The target was a nuclear transport factor 2 family protein from Chloroflexota.

Target sequence: MNEETGVQVVQDLYMAFGRGDLPAILAVLDEEVDWFFNGRSTDIPYAGHYYGHEQMMGFFATVATTCNVLAFGPHEILACGEHVVSMGSERVQVKATGCVFETEWLHLFTIRGDKIVRLREYYDTAAMAKAFRQFQQMPHE

Starting nanobody, numbered sequentially along the chain: DVQLQASGGGSVQAGGSLRLSCVASQNPIANYTMGWYRQVPGSQRERVALIHLDVTVYAGSVEGRFTISRDNAKNSIYLQMNNLKPEDSAVYYCRADNGQGYWGQGTQVTVSS

The two are predicted to dock like this:
């Protein structure tokens, strides 16, 4: 697999995520995808390990039910062999607390054929955990 | 650990409808990813539909014709299959996944032209 194909697969994932198109997201994931989001699930409801499309349903459902994604995107994408590293940022409001967090992130992909077989996501979990625990104060009526 | 029992299969003419049911026991399924799969002899099982909470995904070949639904009070999922075609003939299996996958026994659907 050439590096251009791997970058395109990753870009297709981000475009599908941006429009909330779960079938398109799953279409670029291997059926036995090995997905990791850093952190503790007791701090961040969707953190941890997910294997295969069935568990990815739970990951994306939890993100959708707990978060409003206000901004998201890669700023730089680098390829090396079957690996792709993407660095970017996001701004997210937690539905339950109303709190907003911002974080830079890094995604490490492993691509085989035209599918993502492995993804590791790394975020500022201190900022995220704080937003999931806090209620946003209203300044005035 | 969950045990699954699928039912509702049968024979129908093309253009007809069937409703499959899958009842789970041993544990509540509310936080599982539930799904329907189908298999014809000599082929791999094909994912037909998945549901987790309120989120659903369908295979392209059945979108607009099939509807997966869940009733947590009855610990069940359903597959409403409308406008059936001969290529929908298969053994249908339900599956539950909470980190490990559990399969039900199959139920045969046969669609004649």
């Amino acid at each position: 697999m050439n590096e251009e194909t791997g970058v395109q697969v990753v870009q297709d994932l981000y475009m599908a995520f941006g429009r909330g198109d779960l079938p398109a997201i799953l279409a670029v994931l291997d059926e036995e995808v090995d997905w990791f989001f850093n952190g503790r699930s007791t701090d961040i409801p969707y953190a941890g390990h997910y294997y295969g499309h069935e568990q990815m349903m739970g990951f994306f459902a939890t993100v959708a039910t707990t978060c409003n994604v206000l901004a998201f995107g890669p700023h730089e994408i680098l390829a090396c062999g079957e690996h792709v590293v993407s660095m970017g940022s996001e701004r997210v409001q937690v539905k339950a607390t109303g709190c907003v967090f911002e974080t830079e992130w890094l995604h490490l992909f492993t691509i085989r054929g035209d599918k993502i077989v492995r993804l590791r996501e790394y975020y500022d979990t201190a900022a995220m955990a704080k937003a999931f625990r806090q209620f946003q104060q209203m300044p005035h009526e | 650990d969950v045990q699954l029992q699928a039912s509702g299969g049968g024979s129908v003419q093309a253009g007809g409808s069937l409703r499959l049911s899958c009842v789970a026991s041993q544990n509540p399924i509310a936080n599982y990813t539930m799904g329907w799969y189908r298999q014809v002899p000599g082929s791999q099982r094909e994912r037909v539909a998945l549901i987790h909470l309120d989120v659903t995904v369908y295979a392209g070949s059945v979108e607009g014709r099939f509807t997966i639904s869940r009733d947590n009070a009855k610990n069940s999922i359903y597959l409403q299959m409308n406008n059936l075609k001969p290529e929908d003939s298969a053994v249908y299996y339900c599956r539950a996944d909470n980190g490990q996958g559990y399969w039900g026994q199959g139920t045969q659907v046969t669609v004649s032209s």

All structures and binding changes here were computational predictions, not experimental observations.

The first trial was His52→Leu, and the binder ended up with weaker predicted binding than the starting design. In CDR2, His52 had rested against the target's Met57, Gly58 and Ala61. The leucine variant could not be placed reliably on the target, so this shallow patch may have suited a flat ring better than a branched side chain.

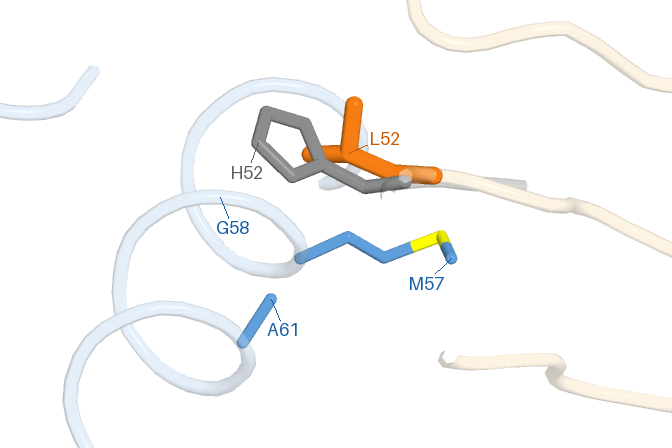
His52→Leu beside the target's Met57, Gly58 and Ala61, with the old side chain gray, the new one orange and target residues blue. The close-ups each come from a single predicted structure, whose polar contacts are dashed; only those that persist from model to model count as bonds in the text.

After Leu50→Gln and Val55→Ile, the binder was expected to hold on more loosely than the current lead, still the starting design. In CDR2, Leu50 had touched the target's Glu54 and Met57, and Val55 its Ala61. No dependable pose emerged, and either added polarity at 50 or added bulk at 55 could have been responsible.

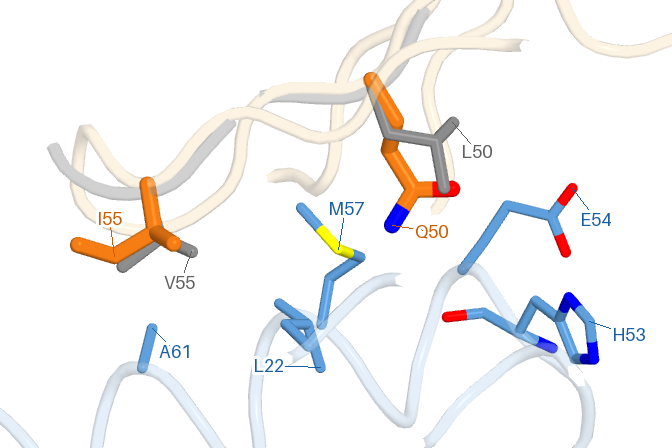
Leu50→Gln and Val55→Ile, overlaid on the earlier pose, with the target's Leu22, His53, Glu54, Met57 and Ala61.

The Arg95→Tyr plus Asp97→Tyr variant's predicted affinity sank below the current lead's. In CDR3, Arg95 had formed a salt bridge with the target's Glu54, while Asp97 had put a negative charge beside that same glutamate. The pose became uncertain. Any relief from removing the repulsion was perhaps outweighed by losing the bridge or accommodating two large rings.

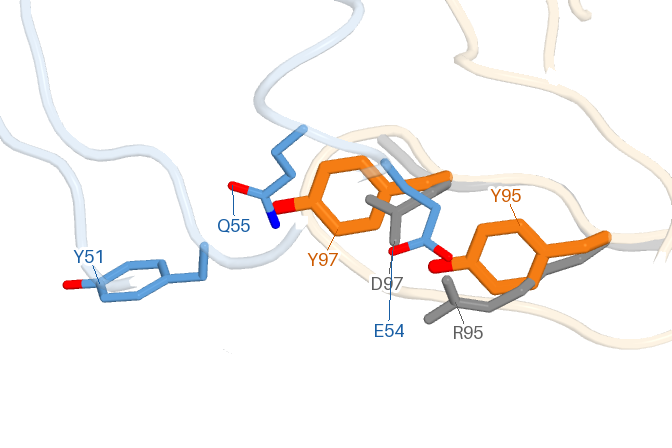
Arg95→Tyr and Asp97→Tyr, overlaid on the earlier pose, with the target's Tyr51, Glu54 and Gln55.

Leu50→Phe with Gly99→Pro on the binder sent computed binding down, leaving no clear pose. Gly99 in CDR3 had hydrogen-bonded through its backbone to the target's Gln55. Proline restricts the backbone and lacks an amide hydrogen, while phenylalanine may have crowded the target's Glu54 and Met57. The two effects could not be separated.

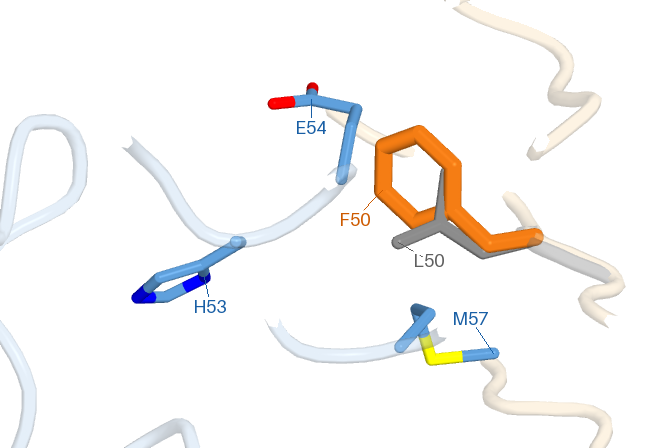
Leu50→Phe, overlaid on the earlier pose, with the target's His53, Glu54 and Met57.

When His52→Leu and Val57→Leu were introduced together, predicted binding declined. Val57 in CDR2 had sat against a hydrophobic cluster formed by the target's Leu22, Leu26 and Met57, and the variant's placement was unresolved. Since His52→Leu had already been unfavorable alone, this said little about leucine at 57.

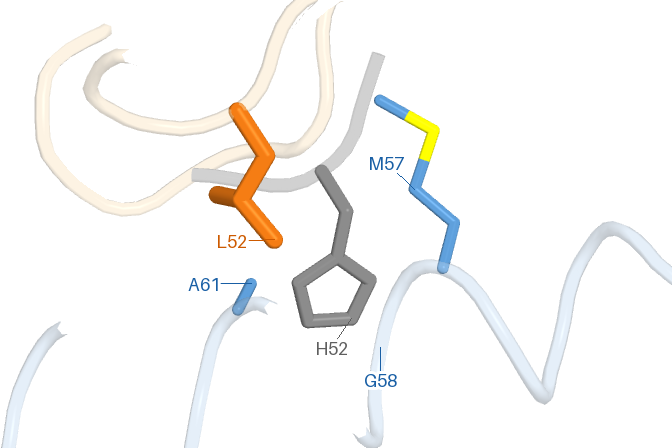
His52→Leu with the target's Met57, Gly58 and Ala61.

As for Asp97→Asn, the binder ended up with far stronger predicted binding. Asparagine is almost the same size as aspartate, but it is neutral and can donate hydrogen bonds. It stayed in contact with the target's Glu54 and now hydrogen-bonded to it. Turning a repulsion into an attraction, with Arg95 still in place, probably explained the gain. This became the current lead.

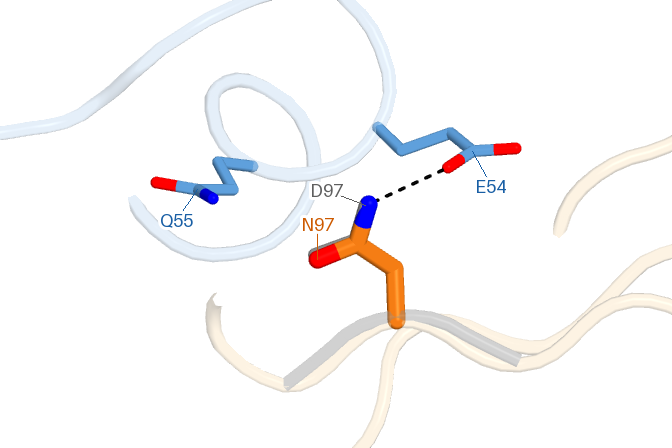
Asp97→Asn with the target's Glu54 and Gln55.

After Thr56→Ser and Arg95→His, the modelled grip was far looser than the current lead's, and the pose was unreliable. Thr56 in CDR2 had only grazed the target's Met57, making Arg95 the likelier cause. Histidine is shorter and mostly uncharged at neutral pH, so it would be a poor replacement in the salt bridge to the target's Glu54.

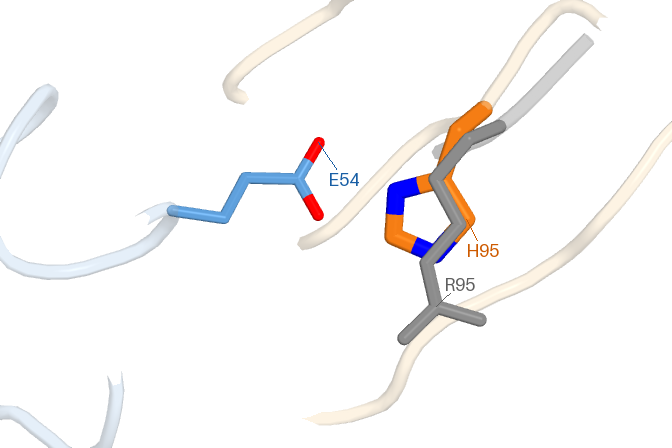
Arg95→His with the target's Glu54.

The Leu53→Tyr plus Gly99→Ser variant's predicted affinity rose above the current lead's. In CDR2, Leu53 had touched the target's Ala61 and Thr65, and the larger tyrosine reached Thr62 as well. Ser99 gave up glycine's backbone hydrogen bond and only brushed the target's Gln55, but the binder's Asn97 and the backbone of its Asn98 gained hydrogen bonds to that glutamine. Wider coverage of the helix, the rearranged bonds, or both could have helped. Both changes were carried forward.

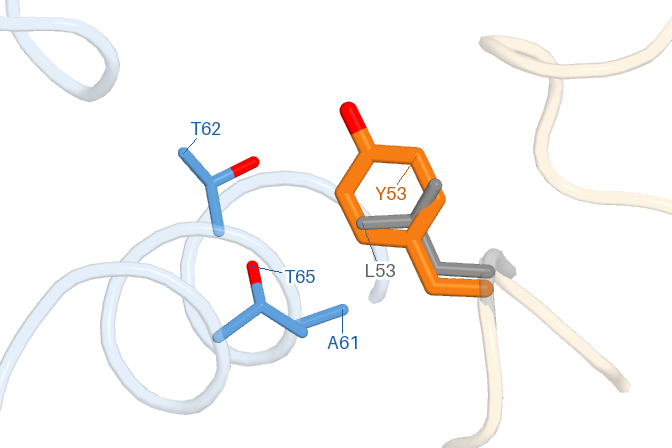
Leu53→Tyr with the target's Ala61, Thr62 and Thr65.

Leu50→Ile with Asn97→Gln on the binder brought computed binding sharply down, with no trustworthy pose. Asn97 had been bonding to both Glu54 and Gln55 of the target, and an extra methylene may have pushed its amide out of position. Isoleucine, which branches nearer the backbone, could also have disturbed the packing at 50.

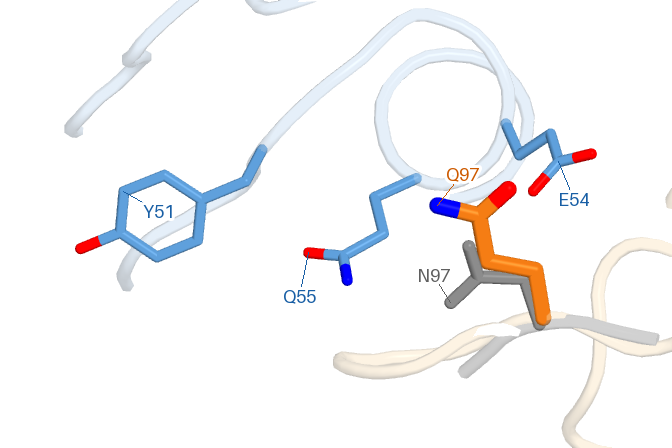
Leu50→Ile's partner change Asn97→Gln, overlaid on the earlier pose, with the target's Tyr51, Glu54 and Gln55.

When Thr56→Ala was introduced, predicted binding held about steady. The faint contact with the target's Met57 disappeared, while the binder's Val57 picked up one with the target's Pro23. Position 56 seemed to contribute little, and the current lead kept its threonine.

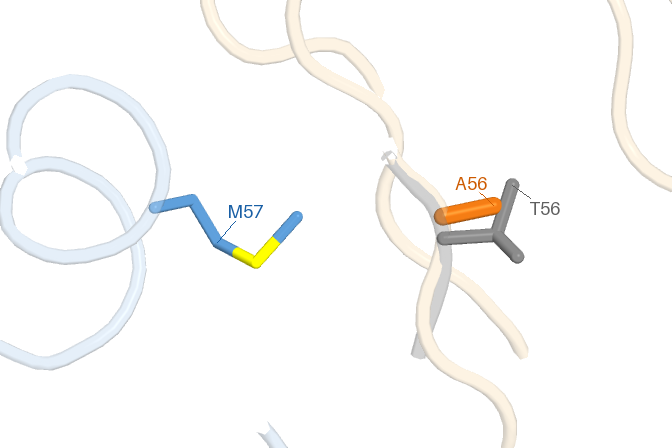
Thr56→Ala with the target's Met57.

As for Arg95→Trp, the binder ended up with far weaker predicted binding and could not be positioned with confidence. This single change isolated position 95. Tryptophan offered a broad surface but no positive charge for the target's Glu54, and its bulk may have added to the cost.

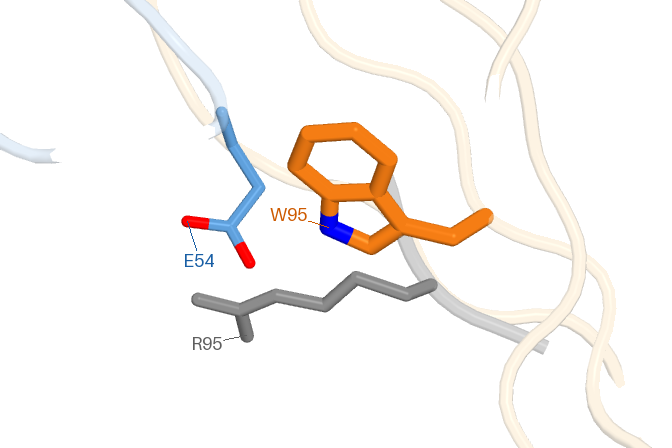
Arg95→Trp with the target's Glu54.

After Thr33→His and Asn97→Ser, the binder was expected to hold on far more loosely than the current lead. Thr33 in CDR1 had hydrogen-bonded to the backbone of the target's Glu54 and nestled against that residue and Met57. No settled pose remained. Histidine may have been too large there, or serine too short to reproduce asparagine's bonds.

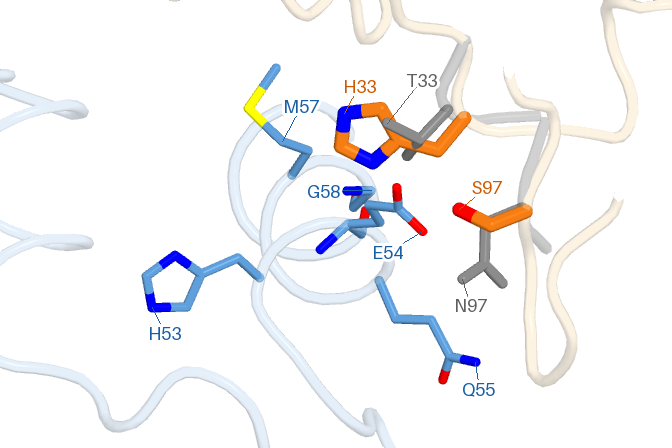
Thr33→His and Asn97→Ser, overlaid on the earlier pose, with the target's His53, Glu54, Gln55, Met57 and Gly58.

The Arg95→Pro variant's predicted affinity fell far below the current lead's, and its placement was unclear. Proline could have distorted the base of CDR3, but the feature shared by all the replacements at 95 was the loss of a dependable positive charge next to the target's Glu54.

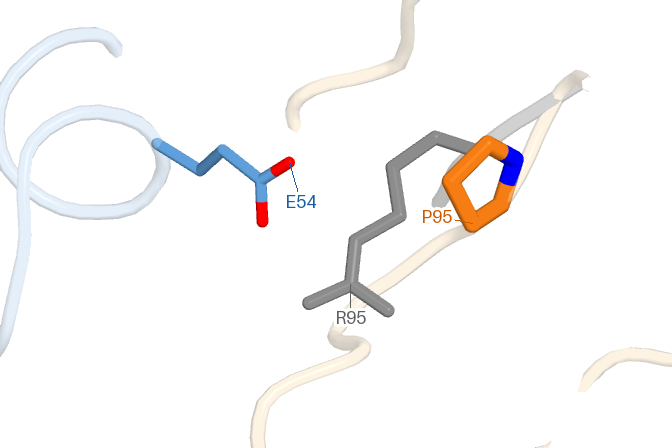
Arg95→Pro, overlaid on the earlier pose, with the target's Glu54.

Thr33→Ile with Ser99→Asn on the binder took computed binding a long way down. Ile33 touched the target's Gly58 in place of Glu54 and Met57, and had no hydroxyl for the bond to the target's backbone. Asn99 only skimmed the target's Gln55, as serine had, and the binder's Asn97 lost its bond to that residue. The missing hydrogen bonds plausibly explained the drop, though neither change was tested alone.

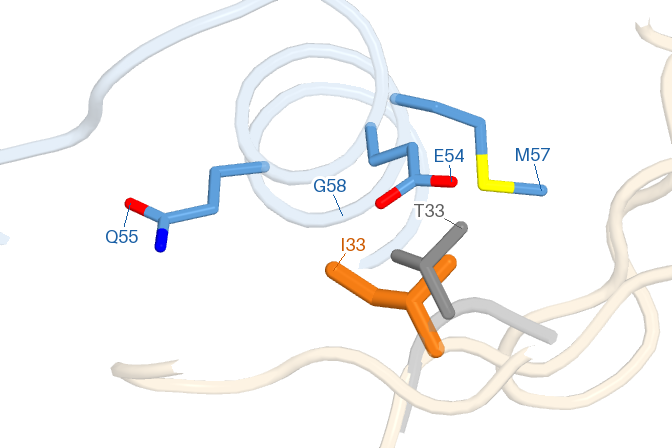
Thr33→Ile with the target's Glu54, Gln55, Met57 and Gly58.

When Arg95→Met and Asn97→Thr were introduced, predicted binding declined steeply and no reliable pose was found. Methionine kept a long, flexible side chain without the charge, and threonine lacked asparagine's amide. Together they probably dismantled much of the polar network around the target's Glu54 and Gln55.

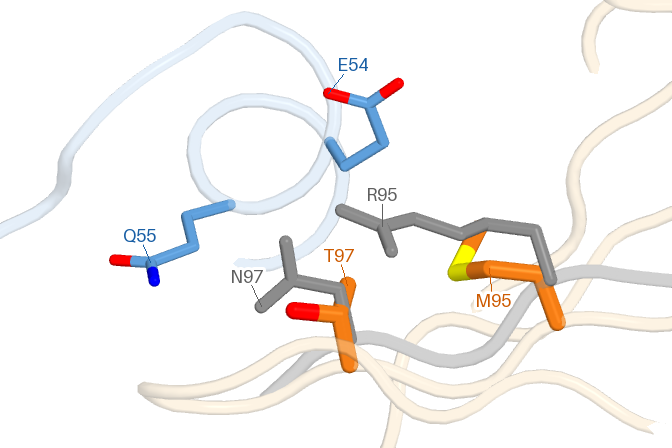
Arg95→Met and Asn97→Thr with the target's Glu54 and Gln55.

The best design overall carried Leu53→Tyr, Asp97→Asn and Gly99→Ser. It was predicted to bind far better than the starting nanobody, with moderate confidence in the modelled interface.

Final sequence: DVQLQASGGGSVQAGGSLRLSCVASQNPIANYTMGWYRQVPGSQRERVALIHYDVTVYAGSVEGRFTISRDNAKNSIYLQMNNLKPEDSAVYYCRANNSQGYWGQGTQVTVSS

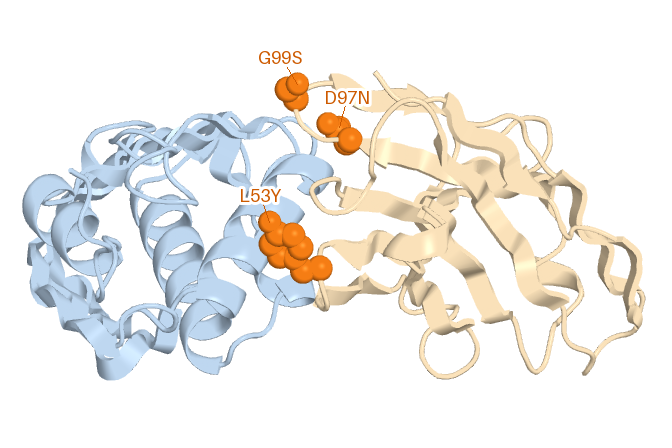
The final complex, with the target pale blue, the binder pale orange and side chains that differ from the start as orange spheres.

The predictions favored a binder built around the target's Glu54. That meant a positive arginine at binder position 95, a neutral asparagine at 97 reaching both Glu54 and Gln55, and probably a small hydroxyl-bearing residue at 33 for the glutamate's backbone. The framework's Tyr37 and Arg47 added hydrogen bonds to the target's Glu54 and His53 respectively, but were never varied.

Beside this polar center, the models favored close packing by CDR2: Leu50, His52, Val55 and Val57 over the surface around the target's Met57 and Ala61, and Tyr53 extending to Thr62 and Thr65. Tyr53 was supported only together with Ser99, while position 56 tolerated alanine. The clearest things to avoid were a negative charge beside the target's Glu54, replacing Arg95, and leucine at 52. Substitutions for Thr33, Leu50 and Asn97 also looked risky, although each was tried only alongside another change.